The binder covers a largely helical face of a domain from bacterial copper-exporting P-type ATPase A, along with a neighbouring strand and loops. One helix presents a row of basic side chains, while the other is rich in alanine.

Target: MLKLKVEGMTCNHCVMAVKKALSRGPGVERAEVSLERGEALVEGNADPKALIQAVEAEGYRAEVLA

Starting antibody Fv: VH: QVQLVQSGAEVKKPGSSVKVSCKASGGTSRLKDVSWVRQAPGQGLEWMGWIFLSDGLTNYAQKFQGRVIITADESSNTAYMELNSLKSEDTAVYYCAKEGRDDSAPNWLGATLPLAIWGQGTMVTVSS VL: DIVLTQTPLSLPVSLGDQASISCRSSQSLLGPNGITYLHWYLQKPGQSPKLLIYKVSNRVSGVPDRFSGSGSGTDFTLKISRVEAEDLGVYFCSQENSGIDYTFGAGTKLELK

Predicted complex (target, then binder):
């Protein structure tokens, strides 16, 4: 299980964009995104660097929390 | 590989509701997200909305806001679409569909096949 | 909402003809990740739609190379170099707005003269 901090999400549309980007990642089984917490929780066996890249490609900033 | 199997045809009266199911079978992956698309006889395709099964997050097309409810049961790998206040214009084939993956793509950002896997369709007829 | 306008709505052909179908978007389909989410489907009578081309020009595995997609921004084209009987049906363009919402063109019926 991997937790990301995601900066720049301001609306439900942003949440959906981030969730789609993460869910398309290889090894991602589940991605849950919280607008209020500014966080994403990723289940599966995915490369954290690739997940950060995917979120950043959508125009948001991401970093690993745990 | 994975198949989407939908519930059977329905005949409904105006003002009633219909609920169509879509179950993923085959393959080894859990169903992550499902879109619903309808097609009236002789007409084009209309996307209705999608759901993520894990948390129930939905997005609906503006045309169907307030009338459509998309739900899911992650444990049974099944999604549902309910359309309320039916009118004769709602007579259509209702499809569920999901993304696929292009294993030959050079990187994973480009590997998604949009709405590549479709159910067989469910005919809903609304008549008095 | 993004509107996709297909032309022509009906395209009568003889087998062996070249065919060209246009799809025009009301706004640019270039996503923030540099990907253009414009796709093409074929629907044969009594069947579910079948994805042919995704992200403008990428053929799905098993789709013959006589199908090609091109375009950018707001203007897109599907070409069939030599129409075969199995190619007859209704072609739809679609867009997915980075997977958030989908729209479809009205369709182009490819049919024999």
């Amino acid at each position: 299980m991997l937790k990301l901090k995601v900066e720049g999400m301001t609306c439900n549309h942003c949440v959906m964009a981030v969730k789609k980007a993460l869910s398309r990642g290889p090894g991602v089984e589940r991605a849950e995104v919280s607008l209020e917490r500014g966080e994403a929780l990723v289940e599966g066996n995915a490369d954290p660097k690739a997940l950060i890249q995917a979120v950043e490609a959508e125009g948001y900033r991401a970093e690993v929390l745990a | 590989q994975v198949q989407l199997v939908q519930s059977g045809a329905e005949v409904k009266k105006p003002g009633s509701s219909v609920k169509v199911s879509c179950k993923a079978s085959g393959g080894t992956s859990r169903l992550k997200d499902v879109s619903w698309v309808r097609q009236a006889p002789g007409q084009g395709l209309e996307w209705m909305g999608w759901i993520f099964l894990s948390d129930g997050l939905t997005n609906y097309a503006q045309k169907f806001q307030g009338r459509v409810i998309i739900t899911a049961d992650e444990s049974s790998n099944t999604a549902y679409m309910e359309l309320n206040s039916l009118k004769s214009e709602d007579t259509a084939v209702y499809y569920c569909a999901k993304e696929g993956r292009d294993d030959s793509a050079p990187n994973w950002l480009g590997a998604t096949l949009p709405l590549a896997i479709w159910g067989q369709g469910t005919m809903v007829t609304v008549s008095s | 909402d993004i509107v996709l306008t297909q032309t022509p709505l009906s395209l009568p052909v003889s087998l062996g003809d070249q065919a060209s179908i246009s799809c025009r978007s009301s706004q640019s389909l270039l996503g923030p990740n540099g990907i253009t989410y414009l796709h093409w489907y074929l629907q044969k009578p009594g069947q579910s739609p079948k994805l042919l081309i995704y992200k403008v020009s990428n053929r799905v595995s098993g789709v013959p190379d006589r199908f090609s997609g091109s375009g950018s921004g707001t203007d897109f084209t599907l070409k069939i170099s030599r129409v075969e009987a199995e190619d007859l049906g209704v072609y739809f363009c679609s867009q997915e707005n980075s997977g958030i919402d989908y729209t479809f063109g009205a369709g182009t019926k490819l049919e024999l003269k």

Numbering is sequential along each chain. Binder residues are marked VH or VL, and unmarked residues belong to the target. All structures and outcomes here are computed predictions, untested by experiment. Each design mutates the baseline, the best design up to that point, beginning with the starting Fv.

VH E99M, in CDR-H3, is predicted to bind worse than the baseline. The glutamate forms salt bridges with both K20 and R24, whereas methionine only rests against them. VL E96 picks up K20, but this apparently cannot replace an acid placed between two positive charges.

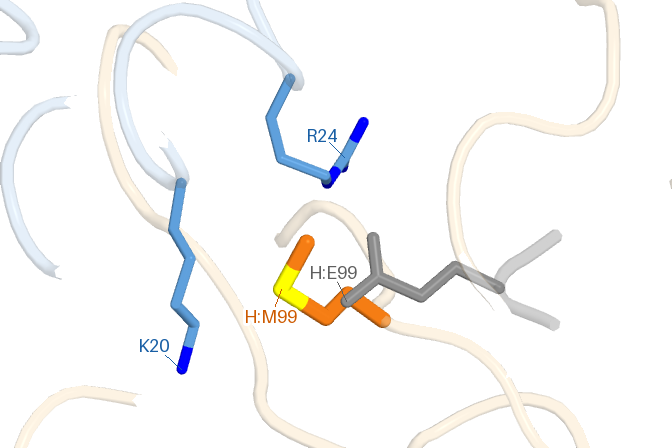
VH E99M beside K20 and R24, with the old side chain gray, the new one orange and target residues blue. Only one of the repeated predictions is pictured each time, with dashes for its possible hydrogen bonds; the text follows the consensus of the predictions, so the two can differ.

With VH F52R in CDR-H2 and VH R101L in CDR-H3, modelled binding is much weaker than for the baseline. Beforehand, the phenylalanine lies against K19 and K20, and the arginine hydrogen-bonds to the R24 backbone. The variant cannot be placed reliably on the target. A new positive charge beside two lysines may be repelled, but the mutations are not tested separately.

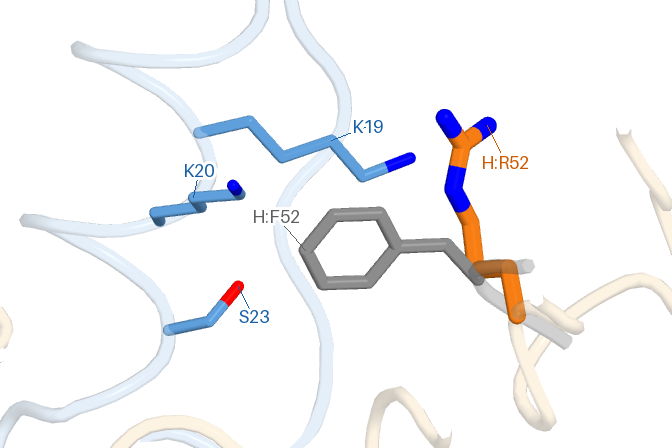
VH F52R with K19, K20 and S23.

The predicted outcome for VH R101D with VL I100G, in CDR-L3, is a loss. Aspartate cannot donate arginine's hydrogen bond to the R24 backbone, and glycine removes the side chain covering H13, M16 and A17. Either could matter, and the modelled arrangement is too uncertain to show new contacts.

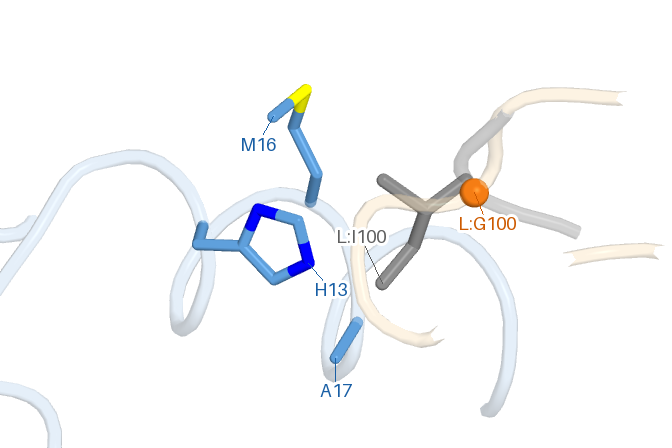
VL I100G, overlaid on the earlier design's pose, with H13, M16 and A17.

VH T58V, in CDR-H2, versus the baseline: equivalent predicted binding. Neither residue makes a lasting contact with the target, which probably explains why trading a hydroxyl for a methyl matters so little. The baseline stays.

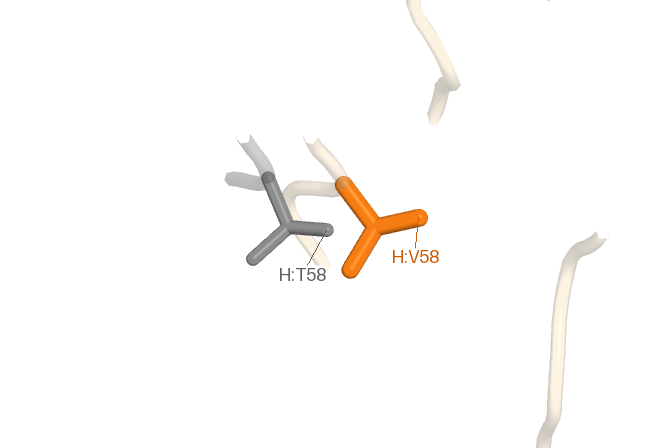
VH T58V, with no target residue near enough to draw.

VH S54W, in CDR-H2, is expected to make the binder superior to the baseline. Serine touches only R30. Tryptophan spreads over K19, S23, E29, R30 and A31, hydrogen-bonds to the A31 backbone, and bonds to R30 through its own main chain. The broad ring seems to suit this junction of helix and strand. This design becomes the baseline.

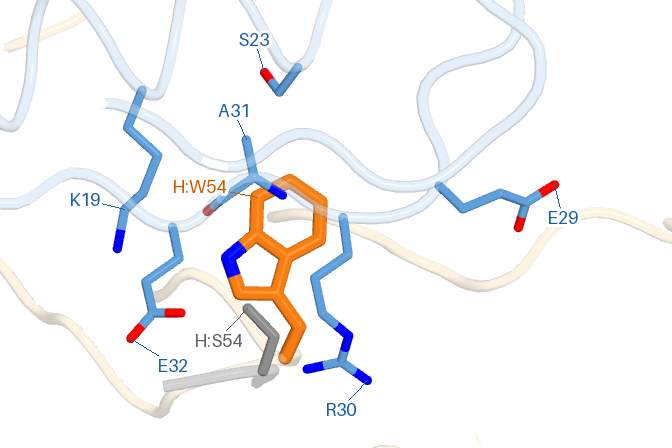
VH S54W with K19, S23, E29, R30, A31 and E32.

The variant with VH T58S and VL S98K, in CDR-L3, is predicted to gain affinity. VH position 58 only grazes M16, before and after. VL S98 hydrogen-bonds to E58, while the longer lysine lies along A17 and E58 and bonds to Y60 and the E58 backbone. R24 loses its links to VH R101 and VL E96. The contacts point to the lysine, though it is not tested alone. Both mutations enter the baseline.

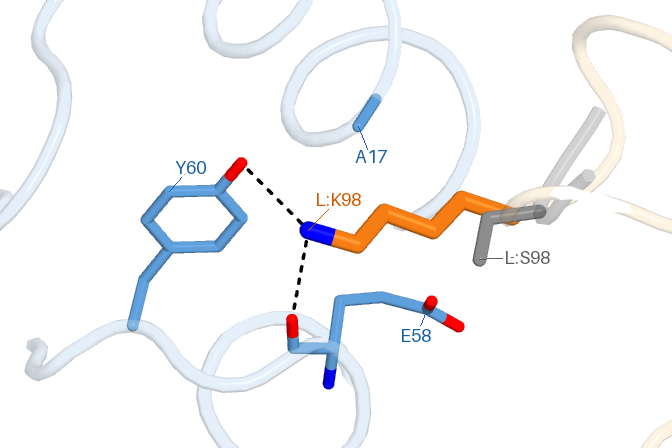
VL S98K with A17, E58 and Y60.

VH K32S, in CDR-H1, comes out worse than the baseline in predicted binding. Lysine hydrogen-bonds to the backbone of S23 and V28, where carbonyls near the helix end can welcome its amine. Serine only brushes S23 and is probably too short to bridge them.

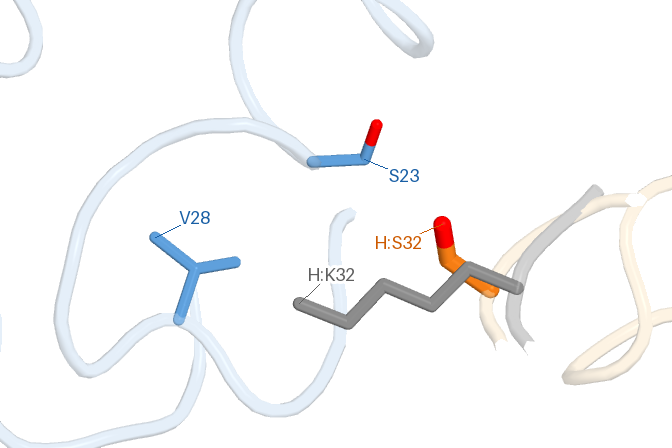
VH K32S with S23 and V28.

With VH D55E, in CDR-H2, computed binding is far weaker than for the baseline. Aspartate forms a salt bridge with K19, but glutamate merely leans on it, and VH W54 loses contact with S23 and A31. Since the charge is unchanged, the extra methylene probably misplaces the carboxylate and unsettles the adjacent ring.

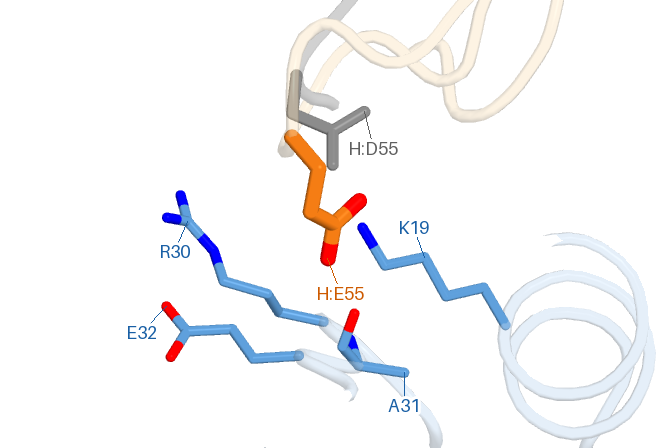
VH D55E with K19, R30, A31 and E32.

The modelled outcome for VH L57P with VH S58R, both in CDR-H2, is a large loss. Leucine covers M16, whereas proline sits against K19. Arginine, like serine, hardly reaches M16. Elsewhere, VH D33 loses its salt bridge with K20. Proline may distort the loop, though the added positive charge could also contribute.

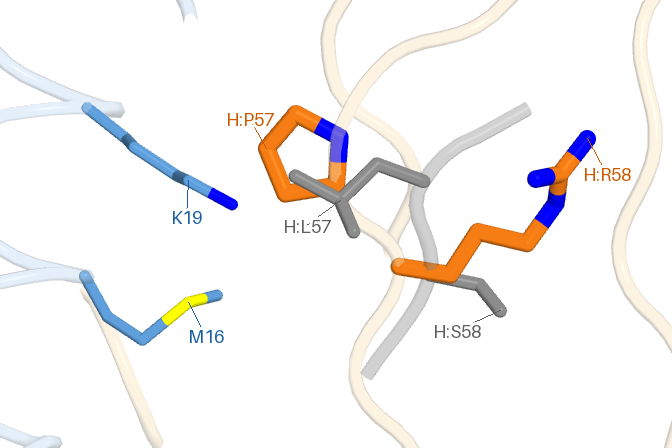
VH L57P and VH S58R with M16 and K19, the old binder overlaid on the new pose.

VH W54S with VL K98S versus the baseline: much weaker predicted binding. Restoring both serines trades the tryptophan's broad coverage for a main-chain hydrogen bond to R30, and the lysine's bonds to E58 and Y60 for glancing contact with H13 and A17. VH S58 remains, so it seems unable to sustain the earlier gains alone.

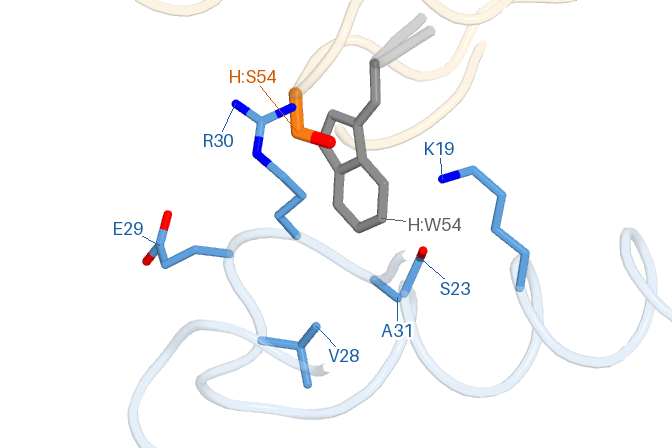
VH W54S with K19, S23, V28, E29, R30 and A31.

VH F52H with VH L57E is expected to leave the binder on par with the baseline. Histidine keeps phenylalanine's contact with K19 but loses S23. Glutamate still touches M16, as leucine does, and adds a salt bridge with K19 and a hydrogen bond to N12. These may offset the smaller ring and a lost bond between VH K32 and V28. Neither mutation is carried forward.

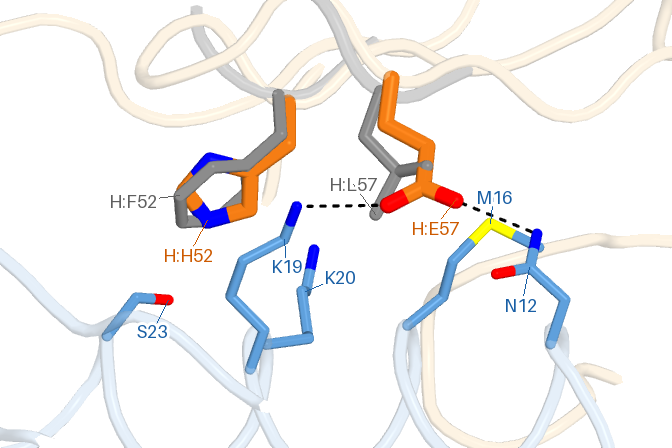
VH F52H and VH L57E with N12, M16, K19, K20 and S23.

The VL G99R variant, altered in CDR-L3, is predicted to lose affinity. Glycine just skirts K20 and R24. Arginine reaches E58 but brings positive charge close to R24, while VL K98 loses its A17 contact and its bond to the E58 backbone. Repulsion and crowding are both plausible causes.

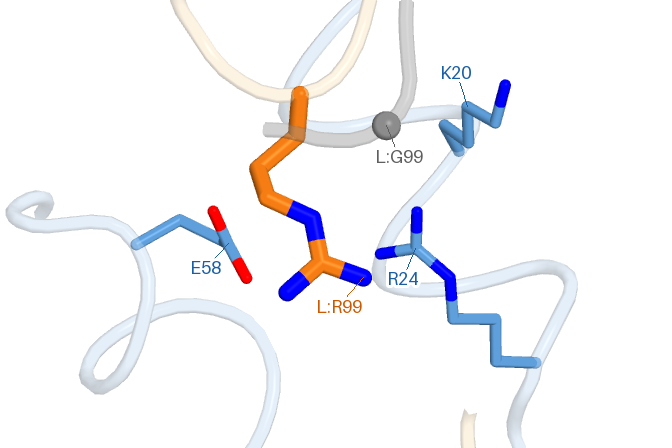
VL G99R with K20, R24 and E58.

VH D55Q with VH T112Q, in CDR-H3, is far worse than the baseline in modelled binding. At VH position 55, the neutral amide gives up the K19 salt bridge for a hydrogen bond to S23 and contact with R30. VH position 112 rests on R24 either way. The salt bridge from VH D33 to K20 also disappears. Lost charge pairing is a likely cause, though neither mutation is isolated.

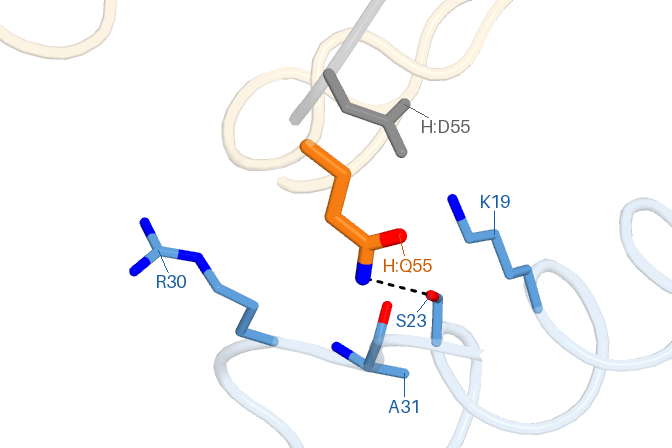
VH D55Q with K19, S23, R30 and A31.

With VH W54G, predicted binding is much weaker than for the baseline. Glycine makes a main-chain hydrogen bond to R30 but cannot cover S23, E29, R30 and A31. More distant contacts slip too, including VH W108 on R24. Like the serine comparisons, this suggests that the large ring helps anchor the interface.

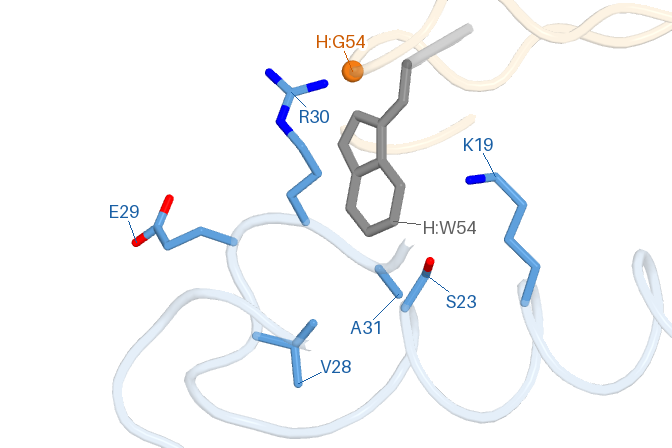
VH W54G with K19, S23, V28, E29, R30 and A31.

The computed outcome for VH F52W with VH D55Y is a large loss. Tryptophan touches K20, S23 and R24, where phenylalanine touches K19 and S23. Tyrosine lies on S23, R30 and A31 and bonds to the E29 backbone. The salt bridges from VH position 55 to K19 and from VH D33 to K20 both vanish, and the added aromatic surface apparently cannot compensate.

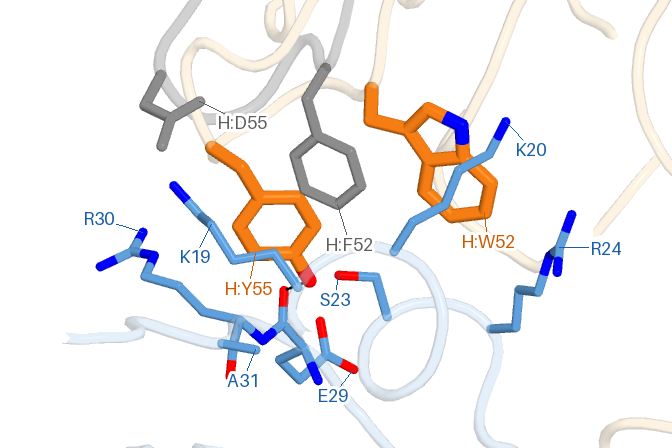
VH F52W and VH D55Y with K19, K20, S23, R24, E29, R30 and A31.

The best design overall carries VH S54W, VH T58S and VL S98K. It is predicted to bind far better than the starting Fv, with moderate confidence in the modelled interface.

Final design: VH: QVQLVQSGAEVKKPGSSVKVSCKASGGTSRLKDVSWVRQAPGQGLEWMGWIFLWDGLSNYAQKFQGRVIITADESSNTAYMELNSLKSEDTAVYYCAKEGRDDSAPNWLGATLPLAIWGQGTMVTVSS VL: DIVLTQTPLSLPVSLGDQASISCRSSQSLLGPNGITYLHWYLQKPGQSPKLLIYKVSNRVSGVPDRFSGSGSGTDFTLKISRVEAEDLGVYFCSQENKGIDYTFGAGTKLELK

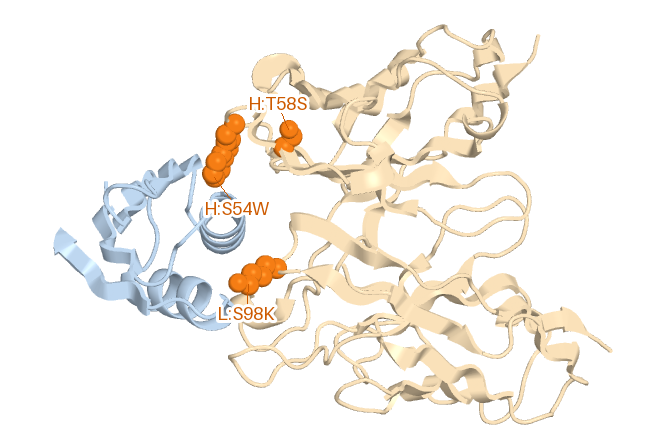
The final complex, with the target pale blue, the binder pale orange and side chains that differ from the start as orange spheres.

The predictions favor a binder that meets this target's basic residues with precisely placed acids: VH D55 for K19, VH E99 for K20 and R24, and probably VH D33 for K20. At VH position 55, even glutamate fares poorly. They also favor a large aromatic at VH position 54, over the strand from E29 to A31, and a long hydrogen-bond donor at VH position 32, reaching the backbone of S23 and V28. Lysine at VL position 98 appears to suit E58 and Y60, although that evidence comes from paired mutations.

Hydrophobic cover comes from VH W50, VH L57 and VL I100 around M16, and from VH W108 and VH L109 around A54, though none is tested alone. VH position 58 tolerates small substitutions, and VH positions 52 and 57 accept histidine and glutamate together. The predictions argue against shrinking VH W54 or VH K32, trading salt bridges for neutral contacts, adding positive charge beside the basic helix and, less certainly, placing proline at VH position 57.